# Binder design against a Chloroflexota lytic transglycosylase domain-containing protein

Target sequence: MIVAATPPAPAPKPIAPPAFTPPPPGSGGDGLAAIYAVFGNSPGLSWALRVANCESHYNPLAVNRSSGASGLFQFMPATWNANFPGQNIWDPYAQARGALVFYNAGRQSAWTCK

Starting binder: QMSWREFYRQMHEALRSSSSPRLREAAEIARREYLAAGGDDSPRSFFRAARRASEAAGLPLFASPSGRSPPSDLPQ

In silico complex, binder last:
């Protein structure tokens, strides 16, 4: 199966509403640290901070009781196991790496949080 | 497919191996609560452990927004 090439991030920065100020690096727990470590030099950093805040409030233990979506970026366990076998869904660094893979593949629409 | 017991085991392992002393303490709380709920392959035992571990770590257990579930084969 041929996977389509991941489009690069848009060159111009969007004018973001002033309502969200990302927490500074090193200011939080394991979830926030993982996002900065994985996305630190990626054009997806602000996207990752916004989505993880909305999805889990940076809690690597977050879980949706009805769907089972889990962890920092609320991956569904079936999706997680299919794409990242052997990785721990509760590990915030694995979650951030998984989110970066999806971001680079242009699959940001998988998350309804913006 | 991952069972609820394996789901718990991975959560406990992630907490236990954390560099945060607070999360390592939450691992012990998760283990005790999981066993107290029955330690079985059920969502009841898992969610009790997860909720108590999150409370101990000062992290609220977060549910997704109502009515906006993503497709089951993709992340939220």
């Amino acid at each position: 199966m041929i996977v389509a090439a991941t489009p690069p991030a848009p060159a111009p920065k969007p004018i973001a509403p002033p309502a969200f100020t990302p927490p500074p690096p090193g200011s939080g727990g394991d979830g926030l640290a993982a996002i900065y470590a994985v996305f630190g030099n990626s054009p997806g950093l602000s996207w990752a901070l916004r989505v993880a805040n909305c999805e889990s409030h940076y809690n690597p233990l977050a879980v949706n009781r009805s769907s089972g979506a889990s962890g920092l970026f609320q991956f569904m366990p079936a999706t997680w196991n299919a794409n990242f076998p052997g990785q721990n869904i509760w590990d915030p660094y694995a979650q951030a790496r998984g989110a970066l893979v999806f971001y680079n593949a242009g699959r940001q629409s998988a998350w309804t949080c913006k | 497919q991952m069972s609820w017991r394996e789901f718990y085991r991975q959560m406990h392992e992630a907490l236990r191996s954390s560099s945060s002393p607070r999360l390592r303490e939450a691992a012990e709380i998760a283990r005790r609560e999981y066993l107290a709920a029955g330690g079985d392959d059920s969502p009841r035992s898992f969610f009790r452990a997860a909720r108590r571990a999150s409370e101990a770590a000062g992290l609220p257990l977060f549910a997704s927004p109502s009515g906006r579930s993503p497709p089951s084969d993709l992340p939220q």

All structures and outcomes here are computed, with binding judged from predicted interfaces rather than measured.

## S20K and Q76I

Both replacements fall in binder loops, where Ser20 grazes the target's Asp30 and Gln76 has no stable contact. Predicted affinity is far lower, and the starting binder remains the parent sequence. The mutant cannot be placed reliably on the target, so there are no new contacts to explain the loss.

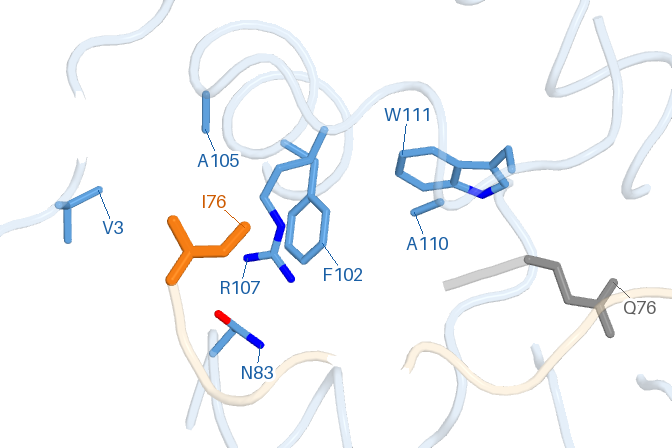
Q76I near the target's Phe102, Arg107 and Trp111, with the old side chain gray, the new one orange and target residues blue. Each close-up shows one of several predicted models, with close polar atoms joined by dashes; the discussion ignores those that don't recur across predictions.

## I29V, L61P and P65G

The binder's Ile29, in helix 2, and Pro65, in a loop, make no steady contact, while Leu61 brushes the target's Asn59. This mutant ranks better and becomes the parent sequence. Of the new residues, only Gly65 reaches the target, lightly, at Arg65. The binder repositions and its Ser20 gains a hydrogen bond to the target's Asp30. Moving a proline and adding a glycine may reshape the loop, though no single replacement can be credited.

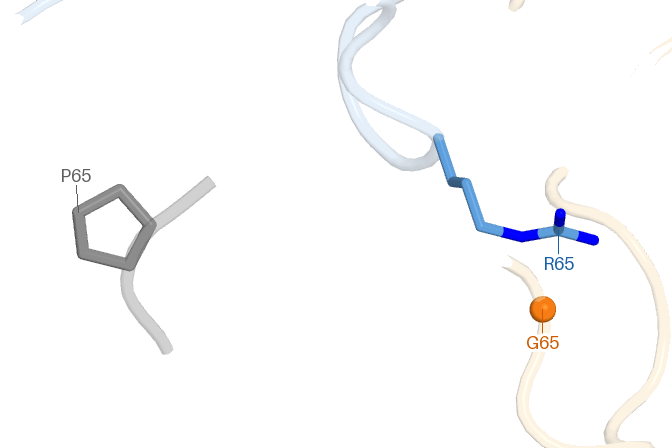
P65G beside the target's Arg65.

## L15S and F47L

Leu15 in binder helix 1 rests on the target's Leu61, and Phe47 in helix 3 lies against the target's Val63 and Arg65. The modelled interaction gets much weaker, so neither replacement is kept. No dependable pose emerges. Shrinking two hydrophobic side chains, and making one polar, plausibly removes too much packing.

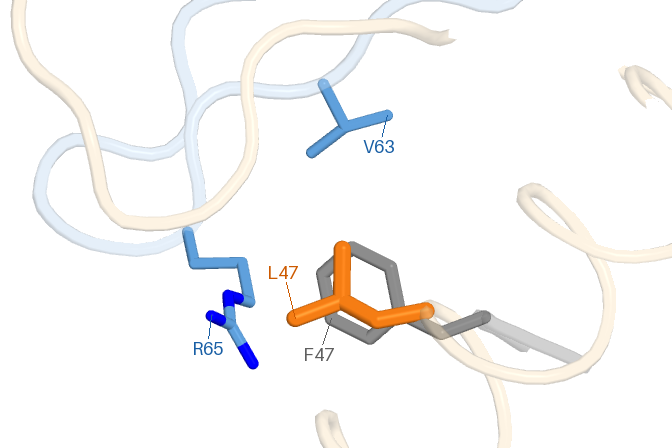
F47L with the target's Val63 and Arg65.

## R22K and F47S

Arg22 in binder helix 2 forms a salt bridge with the target's Asp30, and Phe47 covers the target's Val63 and Arg65. The mutant ranks far worse and is dropped. Its placement is again uncertain. Lysine preserves the positive charge whereas serine gives up the whole ring, making position 47 the likelier cause.

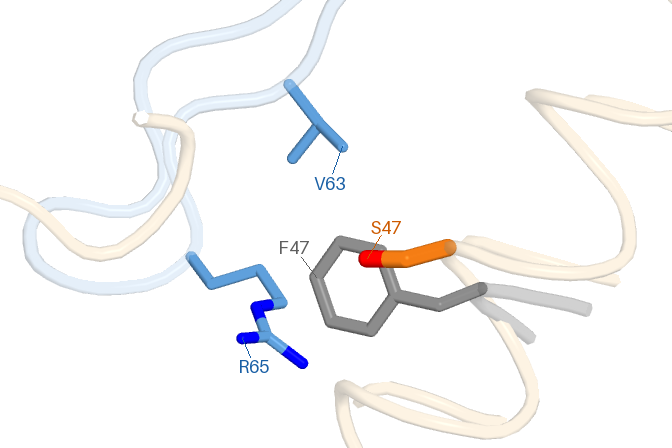
F47S next to the target's Val63 and Arg65.

## A14L, S64K and G65I

Ala14 in binder helix 1 sits against the target's Trp90, while loop residues Ser64 and Gly65 skim the target's Arg65. Predicted affinity falls, and the parent sequence stays. Leu14 touches the target's Trp90 and Asp91, Lys64 finds no partner, and Ile65 grazes the target's Ser56 and Asn64. The binder shifts, and its Ser20 and Leu23 lose the target's Asp30, perhaps because the added bulk displaces it.

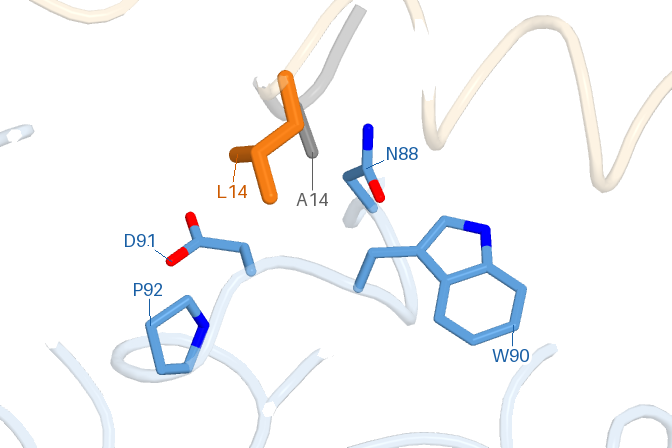
A14L among the target's Asn88, Trp90 and Asp91.

## F7L and G65W

Phe7 in binder helix 1 contacts the target's Pro77 and Trp90, with a backbone hydrogen bond to the latter. Gly65 lightly meets the target's Arg65. The pair ranks worse and is discarded. Leu7 keeps the old contacts, and Trp65 reaches the target's Cys54 and bonds through its backbone to Asn64. However, binder Ala14 leaves the target's Trp90, and Ser20 and Leu23 leave its Asp30. These losses seem to outweigh the gains, which include new contacts from binder Gln10.

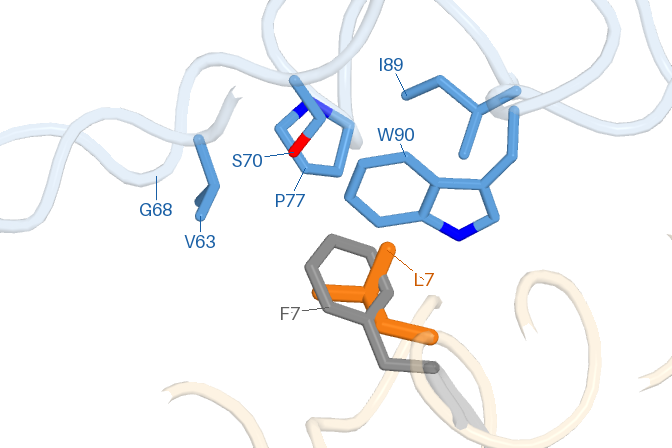
F7L by the target's Pro77 and Trp90.

## L59Y

The binder's loop residue Leu59 lies across the target's Asn59, Pro60 and Leu61. With tyrosine here, the modelled interaction gets stronger, and the replacement is carried forward. The ring packs against the target's Tyr58, Asn59 and Pro60, and hydrogen bonds form to the Asp30 side chain and the backbone of Asp30 and Gly31. This single replacement suggests that the site suits a broad ring with a polar tip.

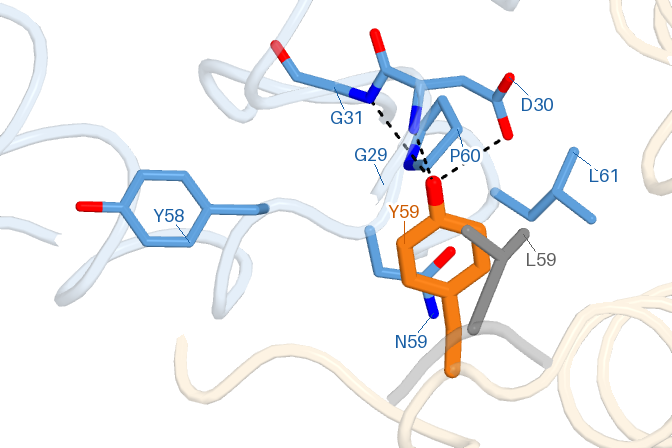
L59Y with the target's Asp30, Gly31, Tyr58, Asn59 and Pro60.

## F47I and S54N

In binder helix 3, Phe47 spans the target's Val63 and Arg65, and Ser54 hydrogen-bonds to the target's Asn59. The result is lower predicted affinity, leaving the parent sequence unchanged. Asn54 keeps that bond and adds packing and a bond to the backbone at the target's Leu61, but Ile47 reaches only Arg65. Binder Met11 also loses the target's Leu61, and Ser20 and Leu23 lose its Asp30. The extra bond apparently cannot offset the lost contacts.

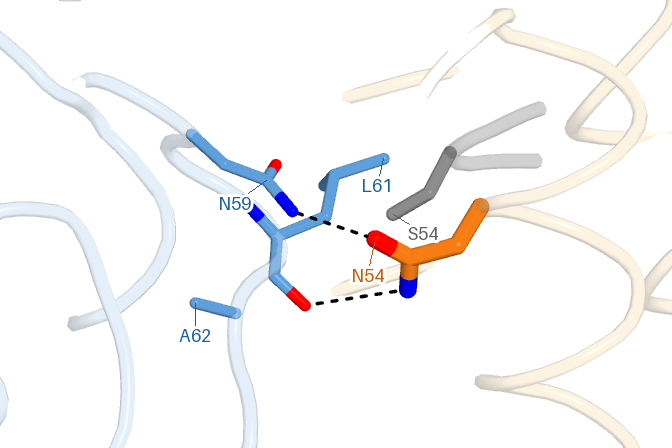
S54N near the target's Asn59, Leu61 and Ala62.

## L23M and F62N

Leu23 in binder helix 2 leans on the target's Asp30, and loop residue Phe62 just reaches the target's Val63. The mutant ranks better and takes over as the parent sequence. Met23 grazes the target's Asp30 and Pro60, and Asn62 its His57. Binder Ser18 now hydrogen-bonds to the target's Asp30, while Ser20 and Tyr59 stop doing so. The contacts do not clearly explain the gain, though a polar residue may suit a loop position where the ring had little to cover.

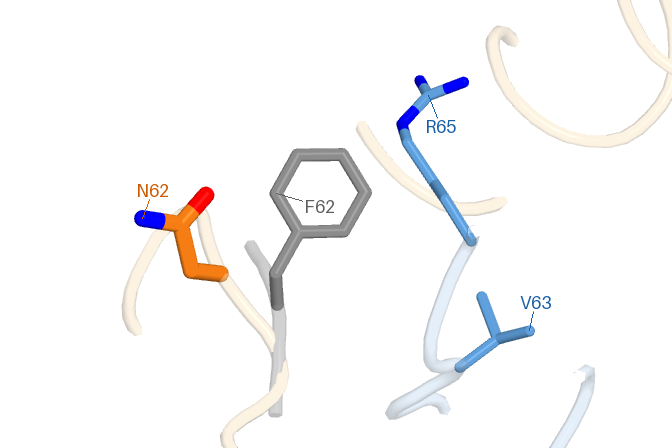
F62N with the target's Val63 and Arg65.

## Y59L, R68E and S69P

Among these binder loop residues, Tyr59 covers the target's Tyr58, Asn59 and Pro60, Arg68 has no steady partner, and Ser69 brushes the target's Ser67. The modelled interaction weakens, and all three replacements are set aside. Glu68 meets the target's Thr112 and Pro69 its Ala69 and Met76, but Leu59 misses Tyr58. Losing the ring is a likely cause, consistent with the earlier gain from L59Y alone.

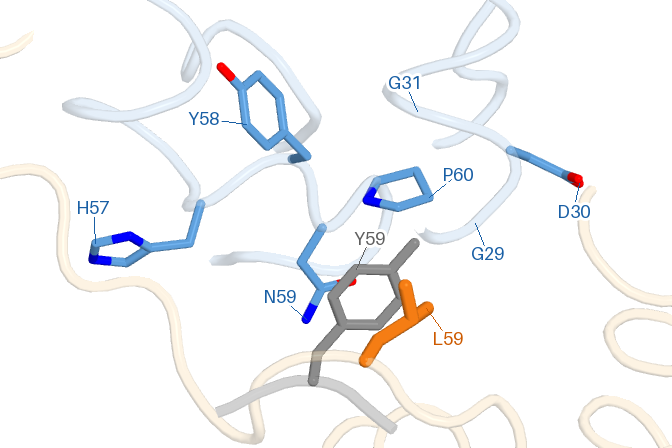
Y59L against the target's Tyr58, Asn59 and Pro60.

## Q10F, P60S and L74H

Gln10 in binder helix 1 makes a backbone hydrogen bond to the target's Asn88. In the binder's loop, Pro60 skims the target's His57 and Asn59, and Leu74 has no stable contact. Predicted affinity drops sharply, so the parent sequence stands. Phe10 retains the bond, Ser60 loses contact, and His74 grazes the target's Met76 and Thr79. The pose moves, but these small contact changes leave the size of the drop unexplained.

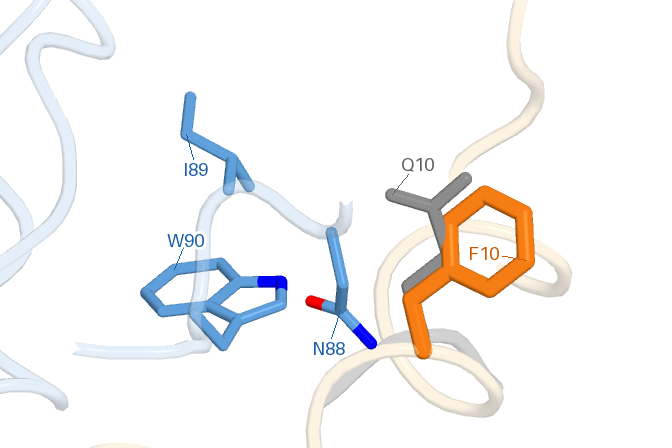
Q10F beside the target's Asn88, Ile89 and Trp90.

## F7W and F46K

Two binder rings share the target's Trp90: Phe7, which also touches Pro77, and Phe46 in helix 3, which also touches Val63. This combination ranks worse and is not retained. Trp7 packs against the target's Val63 and Trp90, keeps the backbone bond and adds a hydrogen bond to Ser70, but Lys46 makes no steady contact. A charged side chain is probably a poor substitute on this hydrophobic patch.

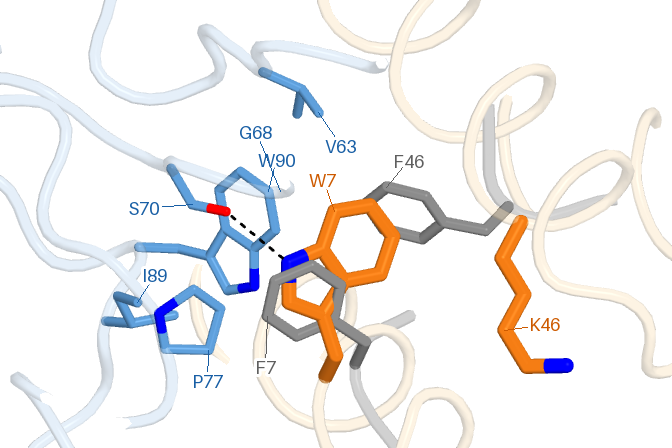
F7W and F46K around the target's Val63, Ser70, Pro77 and Trp90.

## A14N, R68H and P70T

Binder Ala14 rests on the target's Trp90, Arg68 lacks a steady contact, and loop residue Pro70 brushes the target's Ser67. The modelled interaction becomes far weaker, and the mutant is dropped. Asn14 touches the target's Trp90 and Asp91, His68 stays unengaged, and Thr70 meets the target's Met76. As with leucine, a larger residue at 14 may crowd the indole ring, although neither is tested alone.

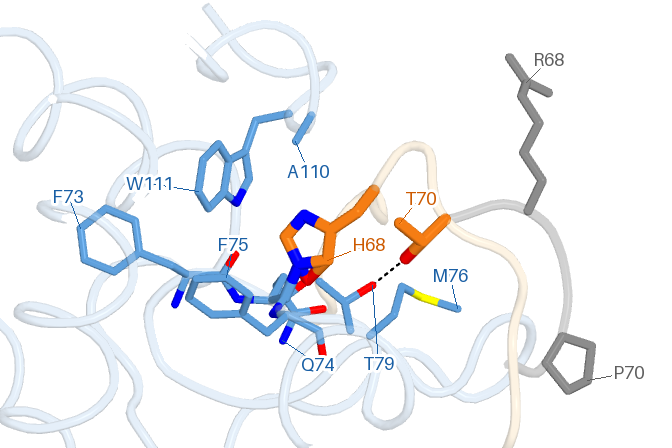
R68H and P70T near the target's Gln74, Met76 and Trp111.

## F47I

Binder Phe47, lying over the target's Val63 and Arg65, is now replaced on its own. Predicted affinity is much lower, so phenylalanine stays. Ile47 holds the target's Arg65 but loses Val63, and the binder shifts. The loss belongs to this one replacement, and suggests that a short, branched side chain cannot substitute for the flat ring.

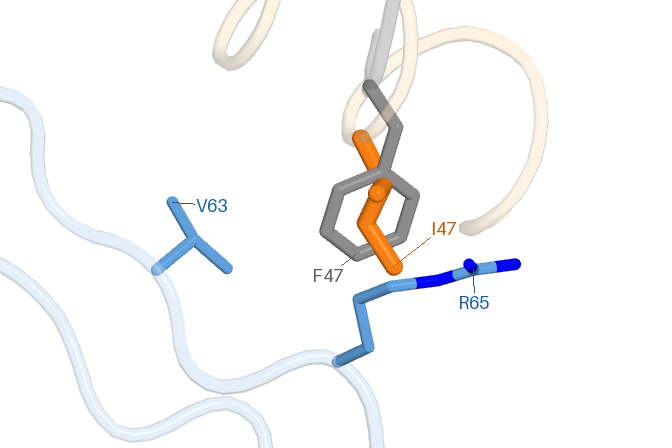
F47I facing the target's Val63 and Arg65.

## F7E and S20G

Binder Phe7 packs against the target's Pro77 and Trp90, and Ser20 lightly contacts its Asp30. Ranking far worse, this mutant is not carried forward. Gly20 still grazes the target's Asp30. Glu7 hydrogen-bonds to the target's Trp90 without packing on it, and binder Phe46 loses the target's Val63. A negative charge may be costly beside this largely nonpolar surface.

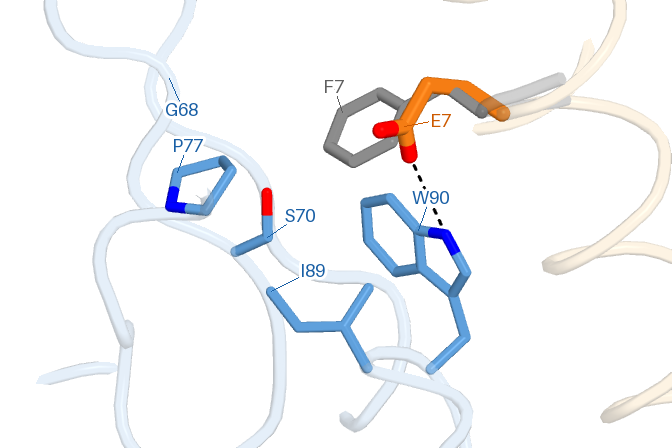
F7E near the target's Pro77, Ile89 and Trp90.

## F7I, S20H and R68L

The binder's Phe7 contacts the target's Pro77 and Trp90, Ser20 skims its Asp30, and Arg68 has no regular partner. The modelled interaction is weaker, and the parent sequence is kept. His20 settles against the target's Asp30 and Leu68 brushes its Asn64. Ile7 still packs on the target's Trp90 but loses both Pro77 and the backbone hydrogen bond, which may account for part of the decline.

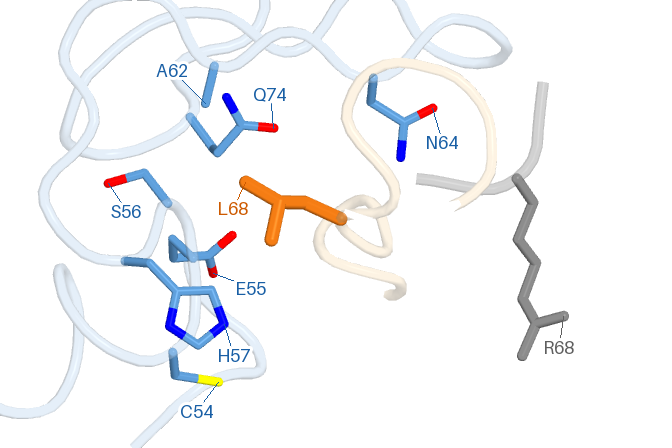
R68L near the target's Glu55, Ser56 and Asn64.

## F7N and S66D

Binder Phe7 has its packing on the target's Pro77 and Trp90, while loop residue Ser66 grazes the target's Glu55, Asn64 and Thr112. Predicted affinity rises, making this the parent sequence. Asn7 gives up Pro77 but both packs against and hydrogen-bonds to the target's Trp90, and Asp66 just reaches its Cys54 and Glu55. In the shifted pose, binder Gln10 and Pro71 pack on the target's Asn88 and Gln74, respectively, and Gln76 bonds to its Arg107. The benefit may come from this wider rearrangement, and either replacement could drive it.

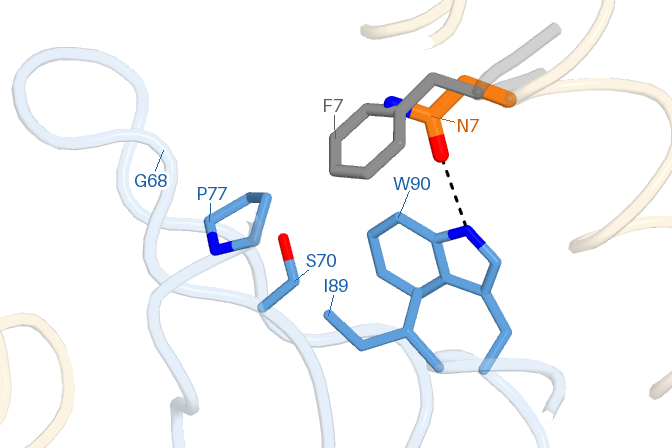
F7N with the target's Pro77, Ile89 and Trp90.

## S20E and F47L

Binder Ser20 sits at the edge of the target's Asp30, and Phe47 covers its Val63 and Arg65. The mutant ranks worse and is discarded. Leu47 keeps both contacts, though with a smaller surface. Glu20 brings a negative charge against the target's Asp30, and binder Gln76 loses its bond to the target's Arg107. Repulsion and the missing ring could both contribute.

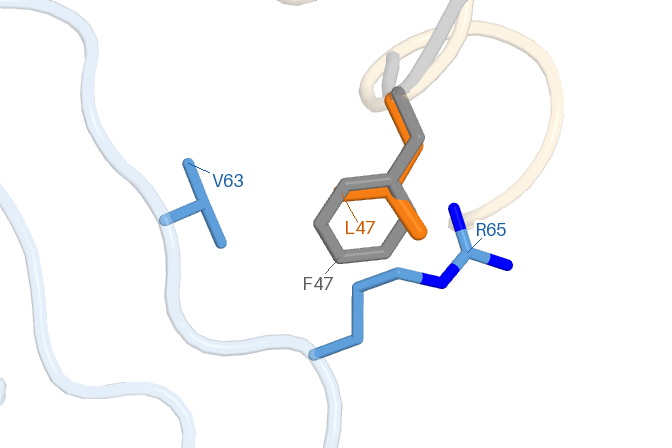
F47L alongside the target's Val63 and Arg65.

## What the predictions favor

The best design carries F7N, L23M, I29V, L59Y, L61P, F62N, P65G and S66D. It ranks far better than the start and has a confidently predicted interface.

Final binder: QMSWRENYRQMHEALRSSSSPRMREAAEVARREYLAAGGDDSPRSFFRAARRASEAAGYPPNASGDGRSPPSDLPQ

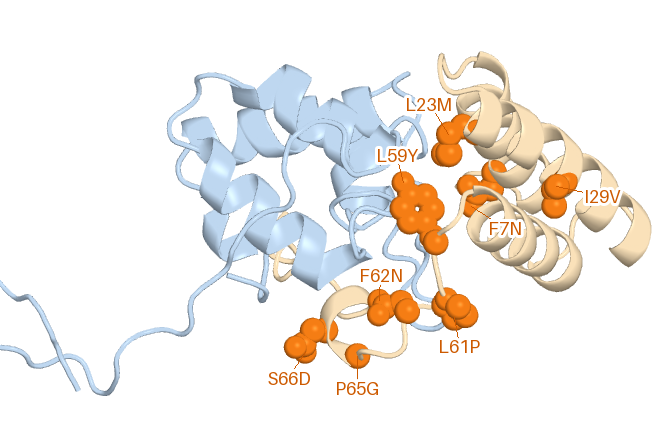
The final complex, with the target pale blue, the binder pale orange and side chains that differ from the start as orange spheres.

The predictions favor hydrophobic cover for the target's Trp90 and Leu61. Binder Met11, Ala14 and Phe46 pack against the former, and Met11 and Leu15 against the latter. Position 7 need not be aromatic, since neutral asparagine works alongside S66D. The clearest preferences, each isolated by a single replacement, are for binder rings: Phe47 over the target's Val63 and Arg65, and Tyr59 over its Tyr58, Asn59 and Pro60.

Polar contacts surround this packing. Binder Gln10, Ser18, Ser54 and Gln76 hydrogen-bond to the target's Asn88, Asp30, Asn59 and Arg107, respectively, and the backbone of binder residues 72 and 73 pairs with the target's Ala110.

Above all, the predictions argue against removing the ring at binder position 47. More tentatively, because these replacements come with others, they disfavor larger residues at binder positions 14 and 65, charges at 7 or 46, and an acidic side chain at 20 facing the target's Asp30.